User: An arginine stands among the hydrophobic residues of a helix on GSK3B-interacting protein, and I have a nanobody aimed at that surface.

Target: METDYNPMELSNMSGFEESSELNGFEGTEVKDMRLEAEAVVNDVLFAVKNMFVSKSLRCADDVAYINVETKERNRYCLELTEAGLRVVGHAFDQVEEHVQMPYHETVYSLLDTLSPAYREAFGNALLQRLEALKRDGQS

Starting nanobody: QVQLQESGGGLVQPGGSLRLSCAASGSRRYGILRGWYRQPPGKQREWVATITLDGLKVYADSVKGRFAISRDNAKNTVYLQMNDLKPEDTAVYYCNAESITSESWGQGTQVTVSS

The two are predicted to dock like this:
């Protein structure tokens, strides 16, 4: 596992990753919300039409923004902070100042409320994994 | 990257009990599947139990009725209560956290059941 995160090649060590990739090499906590946002995207991308971390909205150690288009073709801009994830807009890269949506602790909870197609795709993948585990655990 | 730390292993007599803990840090947005695996001496790692984010639990046949997995989402910690321990339960126990596309593993904690 750990070797997967240690790119020995310095060809791309420039700024972003220099130690930031693992600034907290042991890092006890994720200080860069952009890195957490990328992990969030990778986790659920299979269950949505499109999803990516915003390049135009300012991301920092404490905040990142994620654009998502569901399979229903609904678009949202999500805010990710230490408090969790919430909808902040209904278009890519848009923050609507009058919107006060509650935070969800996980991306799974949030997308579950936004997209029936996400719920179905994610649920099916989960069931397939659980069936595989039960098969492995049979004597 | 989520980091997992097991604790609670040790030496116990047959018939005894232990509770393992697996604390997650680094990101509390992972771990839709949290599980326990074990590697007995000289054998391959085998699955023991898994709990989903919403609390569904599945167990390997060899531990059903003796082991119970549980989850405290506020502490981002998963537990494995092991009762009626047998010598064949001796192993290094590993916790893991899975998403659909990736997985992370702890370093392992030794459980020894000696008669």
């Amino acid at each position: 596992m750990e070797t997967d995160y240690n790119p020995m090649e310095l060809s791309n060590m420039s700024g972003f990753e220099e130690s930031s990739e693992l600034n907290g090499f042991e890092g006890t906590e994720v200080k860069d919300m952009r890195l957490e946002a990328e992990a969030v995207v990778n986790d659920v991308l299979f269950a949505v039409k499109n999803m990516f971390v915003s390049k135009s909205l300012r991301c920092a150690d404490d905040v990142a923004y994620i654009n998502v288009e569901t399979k229903e073709r609904n678009r949202y801009c999500l805010e990710l902070t230490e408090a969790g994830l919430r909808v902040v807009g209904h278009a890519f890269d848009q923050v609507e100042e009058h919107v006060q949506m509650p935070y969800h602790e996980t991306v799974y909870s949030l997308l579950d409320t936004l997209s029936p197609a996400y719920r179905e795709a994610f649920g099916n993948a989960l069931l397939q994994r659980l069936e595989a585990l039960k098969r492995d655990g049979q004597s | 990257q989520v980091q997992l730390q097991e604790s609670g292993g040790g030496l116990v007599q047959p018939g005894g009990s232990l509770r393992l803990s697996c604390a997650a840090s680094g990101s509390r947005r992972y771990g839709i599947l949290r599980g326990w695996y074990r590697q007995p001496p000289g054998k391959q790692r085998e699955w023991v139990a898994t709990i989903t984010l919403d609390g569904l639990k599945v167990y390997a046949d060899s531990v059903k009725g003796r082991f119970a997995i549980s989850r405290d989402n506020a502490k981002n910690t998963v537990y494995l209560q092991m009762n009626d321990l047998k010598p064949e339960d001796t192993a290094v126990y590993y916790c893991n956290a899975e998403s659909i596309t990736s997985e992370s593993w702890g370093q392992g904690t030794q459980v020894t059941v000696s008669s």

How do they meet?

Expert: Numbering sequentially along each chain, that is target R129, which forms a salt bridge with binder E98. Binder I32, L33 and I100 cover a patch including target Y108, F122 and L126. Every structure and binding outcome here is a computational prediction, not a measurement.

User: How does R29Q change affinity for the target?

Expert: It probably leaves it unchanged. In CDR1, arginine hydrogen-bonds to the backbone of target E82, while glutamine rests against target V40. The nanobody shifts, and its T101 loses a hydrogen bond to target N42. The starting design remains the current lead.

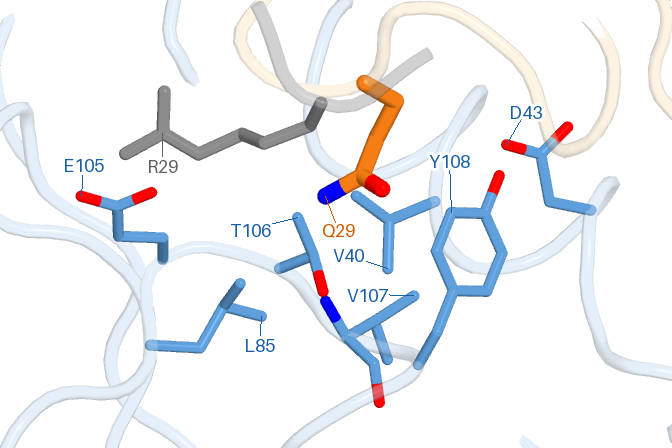
R29Q, with the old side chain gray, the new one orange and target residues, including V40 and D43, blue. These views use one predicted model apiece and draw its polar contacts as dashes; the description keeps to bonds found in a majority of the models.

User: Would ordering V58L give me a better binder than I have now?

Expert: Yes, a better binder is predicted, and it becomes the current lead. Both side chains at this CDR2 position touch target K134, but the longer leucine may fit it better. Binder D61 gains contacts with target Q138 and S139, although binder W47 leaves K134.

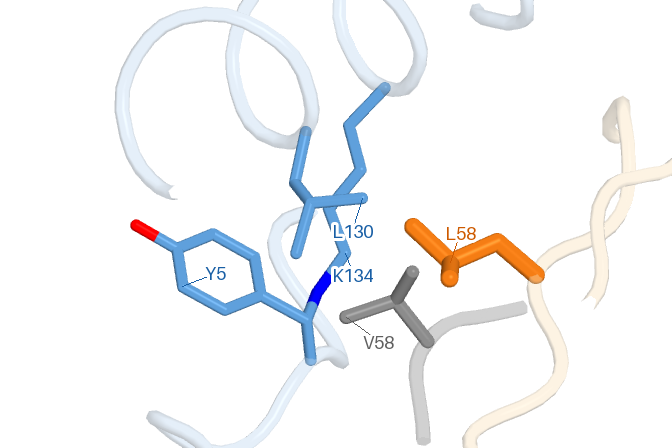
V58L beside target Y5, L130 and K134.

User: Does K57T show enhanced affinity over the current lead?

Expert: No, predicted affinity is comparable, so it is not kept. The pose moves, but neither residue at this CDR2 position holds a contact with the target, which may explain the indifference.

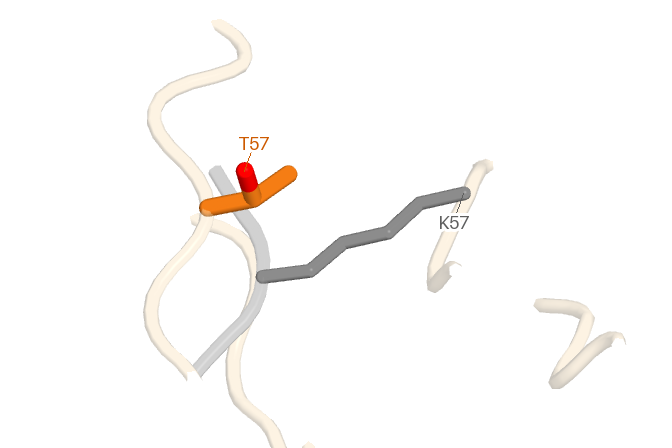
K57T, with no target residue near enough to draw.

User: What is the expected binding outcome of L33F?

Expert: Probably greatly diminished binding. In CDR1, phenylalanine meets target L126, R129 and L130, just as leucine does. However, binder L58 loses target K134 and binder D61 loses target Q138, suggesting that the rigid ring disturbs the fit farther along the helix.

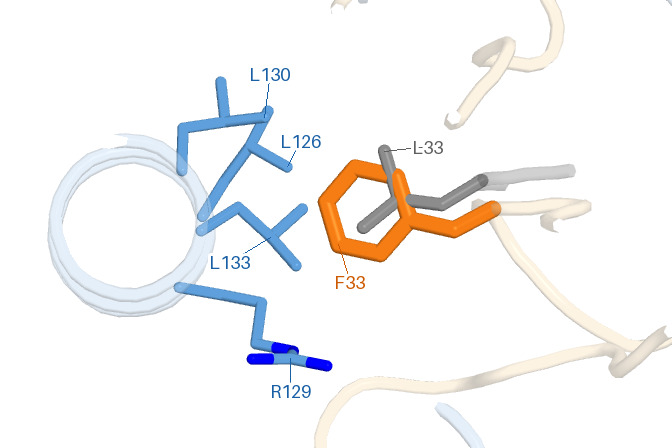
L33F among target L126, R129, L130 and L133.

User: Is L53I expected to be affinity-enhancing or affinity-reducing?

Expert: It is expected to be reducing. This CDR2 leucine lies against target Y108, whereas isoleucine only grazes Y108 and T106. Branching nearer the backbone may spoil that fit. The binder also moves, and its D61 loses a hydrogen bond to target S139.

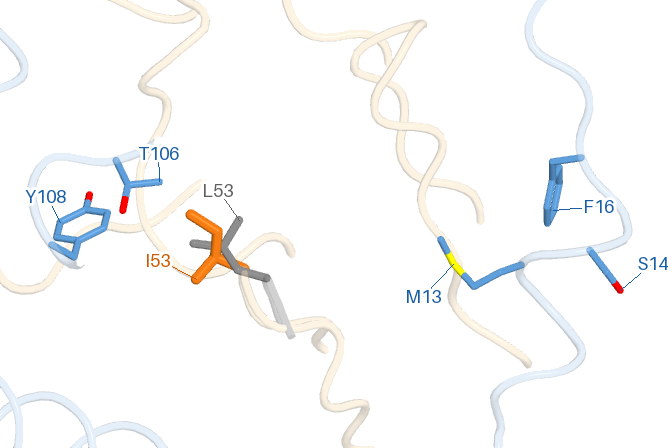
L53I near target T106 and Y108.

User: How does L56I change affinity?

Expert: It probably leaves it unchanged, so the current lead stands. This CDR2 leucine only brushes target L130, and isoleucine has no lasting contact. The pose changes and binder D61 loses contacts with target Q138 and S139, at no apparent cost.

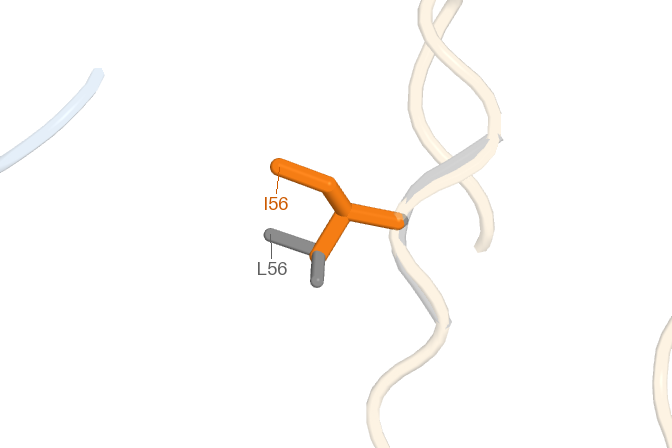
L56I, with the old binder overlaid on the new pose and no target residue within drawing range.

User: Would ordering L33P give me a better binder?

Expert: No, a far worse one is predicted. The variant cannot be placed reliably, so its contacts are unknown. Proline may both sacrifice leucine's reach toward target L126, R129 and L130 and distort the CDR1 backbone.

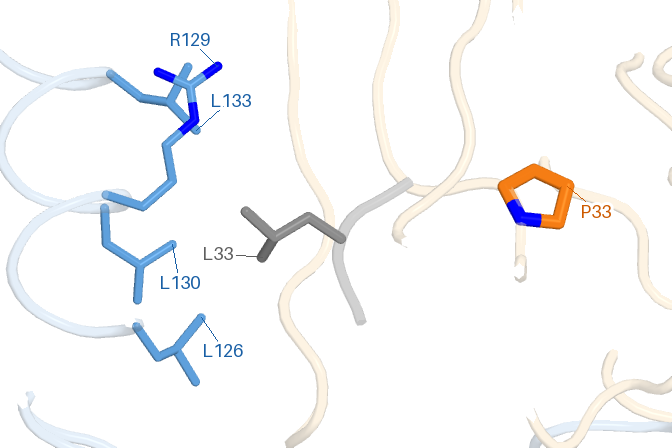
L33P overlaid on the earlier pose, with target L126, R129, L130 and L133.

User: Does D54A+L58Y+S99P+T101E show enhanced affinity over the current lead?

Expert: No, predicted affinity is sharply diminished, and no dependable pose emerges. In the current lead's CDR2, D54 has no steady partner and L58 touches target K134. In its CDR3, S99 and T101 hydrogen-bond to target D43 and the N42 backbone. Proline removes a hydroxyl and glutamate could repel D43, but no single edit can be blamed.

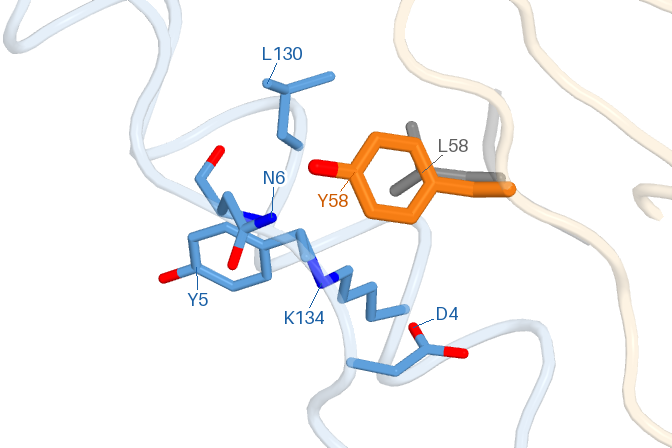
L58Y overlaid on the earlier pose, near target Y5, L130 and K134.

User: What is the expected outcome of G26L+R28T+R29K+D54S?

Expert: Probably diminished binding, in an altered pose. In the current lead, binder R29 touches target A39 and forms a salt bridge with D43, while lysine merely skims target T81, E105, T106 and Y108. Binder position 28 loses its backbone hydrogen bond to target E36, which position 26 still only brushes. Binder S54 gains a hydrogen bond to target E9. The CDR1 losses may outweigh that gain, though this step cannot separate them.

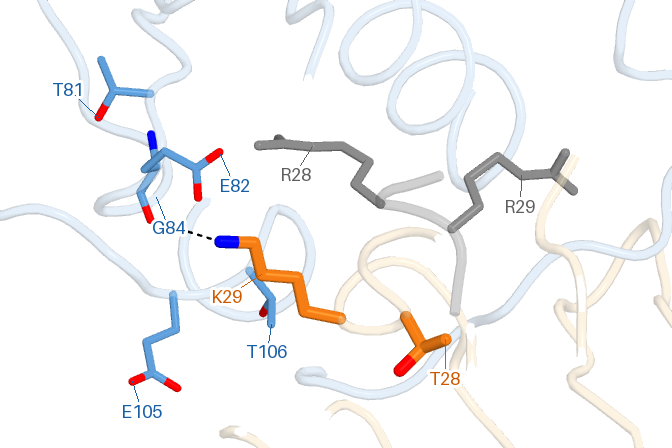
R29K and R28T near target T81, E82, E105 and T106, with the old binder overlaid on the new pose.

User: Is L56V expected to enhance or reduce affinity?

Expert: It is expected to do neither, so leucine stays. Valine drops the faint contact with target L130, and as the binder resettles, its D61 loses a hydrogen bond to target S139. Neither loss seems to matter much.

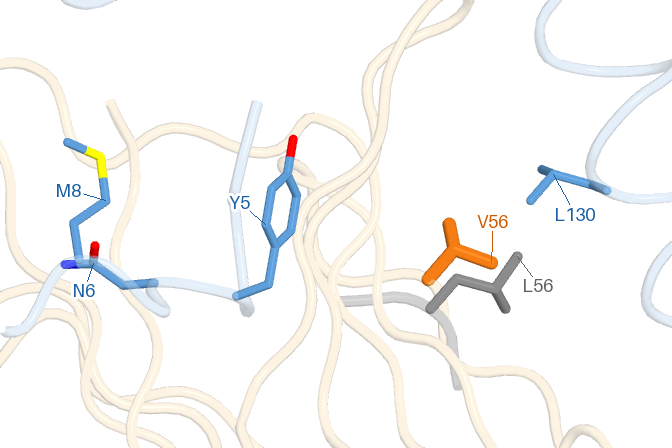
L56V near target Y5, N6, M8 and L130.

User: How does R29Q change affinity now that V58L is present?

Expert: It probably raises it, making V58L+R29Q the current lead. Glutamine leaves target A39 and D43 to lie against T106 and hydrogen-bond to the V107 backbone. In the new pose, binder R28 gains target M33 and a hydrogen bond to the E105 backbone. The same edit is neutral in the first step, so its value appears to depend on the rest of the binder.

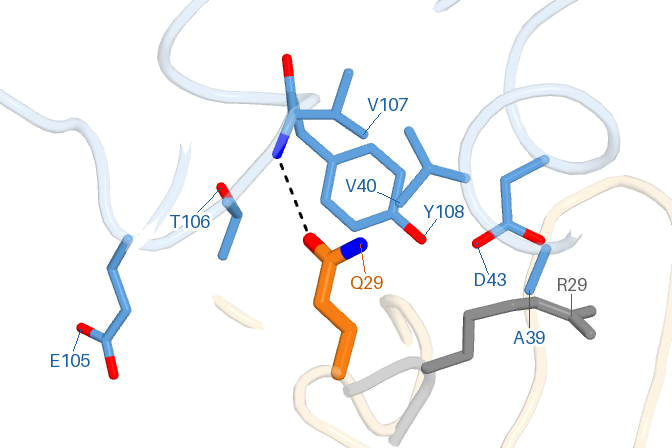
R29Q with target A39, D43, T106 and V107.

User: Would ordering G26H give me a better binder?

Expert: No, the prediction is a worse binder. Both residues only graze target E36, but the pose moves and binder R28 loses its new contacts with target M33 and E105. Glycine's flexibility may help CDR1 make them.

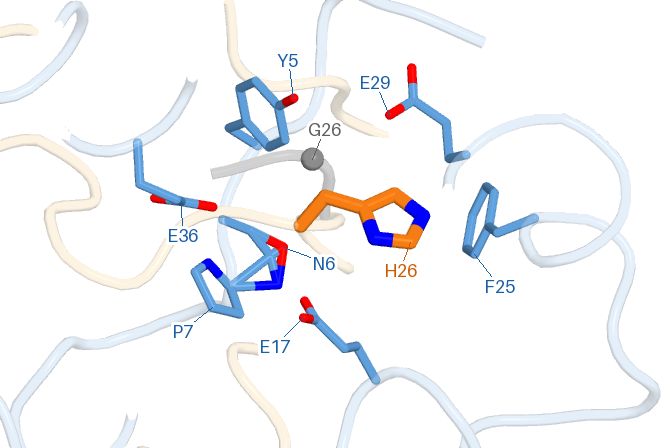
G26H near target F25, E29 and E36, with the old binder overlaid on the new pose.

User: Does L56W show enhanced affinity over the current lead?

Expert: No, predicted affinity is diminished. Tryptophan gives up leucine's light touch on target L130 without finding another partner, and binder R28 loses target M33. Since isoleucine and valine are tolerated, bulk may be the trouble, though the contacts do not show how.

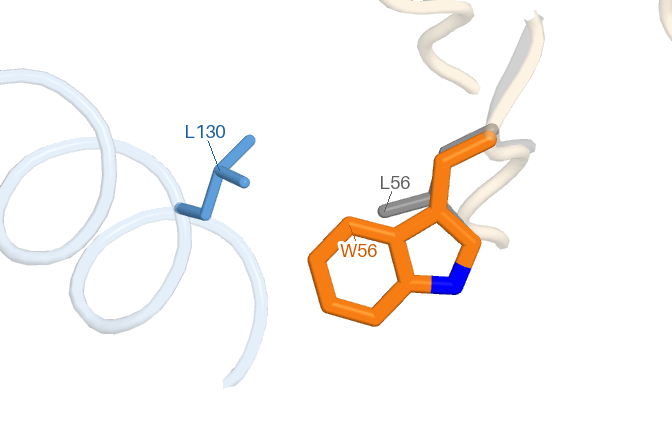
L56W beside target L130.

User: What is the expected binding outcome of Q29V+K57T+I100F+T101A?

Expert: Probably improved binding, so all four edits enter the current lead. With the nanobody repositioned, its V29 trades target T106 for E36, L80 and L85, and pairs backbone to backbone with V107. Binder T57, like the lysine, has no steady partner.

In CDR3, F100 keeps target F46, F122 and A125, loses L126 and adds D43 and Y108, while its backbone hydrogen-bonds to D43 and R129. Binder A101 replaces threonine's hydrogen bond to target N42 with a packing contact, and its backbone bonds to D43.

Binder R28 loses target M33, E36 and E82, but binder Y30 gains target A39, and the backbones of binder G31 and S99 bond to target Y108 and R129, respectively. Valine among leucines and phenylalanine among aromatics plausibly help, but no edit can be credited alone.

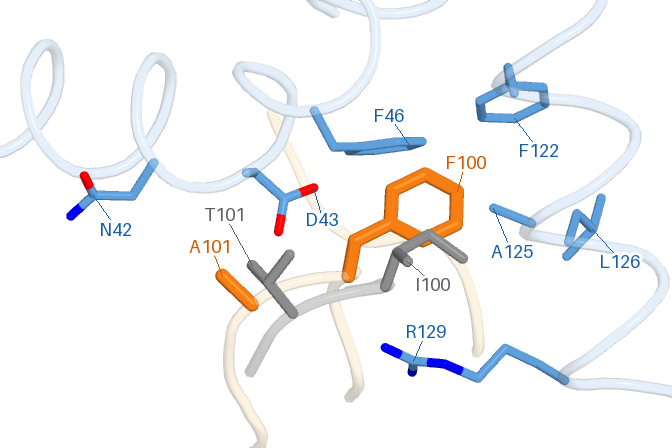
I100F and T101A with target N42, D43, F46, F122 and R129.

User: Is G31L expected to be affinity-enhancing or affinity-reducing?

Expert: It is expected to be reducing. This CDR1 glycine hydrogen-bonds through its backbone to target Y108, which leucine hardly contacts. Binder Y30 picks up a backbone bond to Y108, apparently without compensating. The loop may need glycine's small size or flexibility.

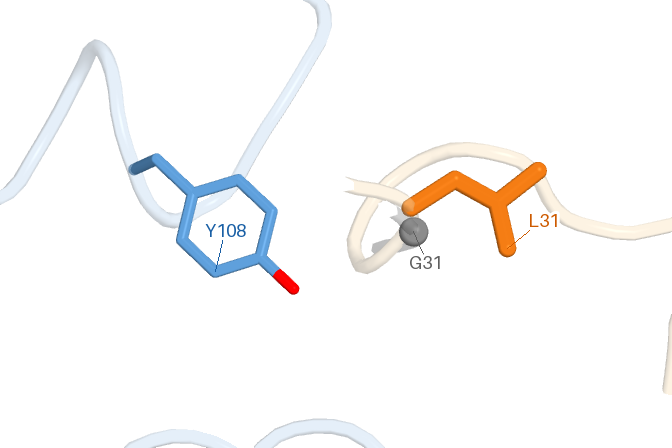
G31L beside target Y108.

User: Which design is best overall?

Expert: The one carrying R29V+K57T+V58L+I100F+T101A. It is predicted to bind far better than the start, with a confidently modelled interface.

Final nanobody: QVQLQESGGGLVQPGGSLRLSCAASGSRVYGILRGWYRQPPGKQREWVATITLDGLTLYADSVKGRFAISRDNAKNTVYLQMNDLKPEDTAVYYCNAESFASESWGQGTQVTVSS

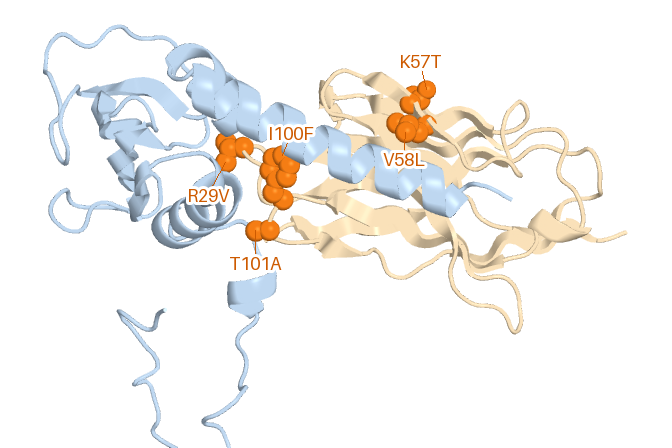
The final complex, with the target pale blue, the binder pale orange and side chains that differ from the start as orange spheres.

User: What does this target want from a binder?

Expert: The predictions favor well-fitted hydrophobic side chains along the target helix bearing L130, L133 and K134, notably binder L33, W47 and L58. Binder I32 and L53 cover target Y108. The best design also has an aromatic at 100 against target F46 and F122, and small nonpolar residues at 29 and 101, though these are supported only as a set.

Polar contacts surround that core: binder E98 pairs with target R129, S99 with target D43, S27 with target E36, and D61 with the target's tail. None of these is edited alone.

The predictions favor keeping glycine at binder positions 26 and 31, and avoiding phenylalanine or proline at 33, isoleucine at 53 and tryptophan at 56. Modest swaps at 56 and 57 seem to matter little.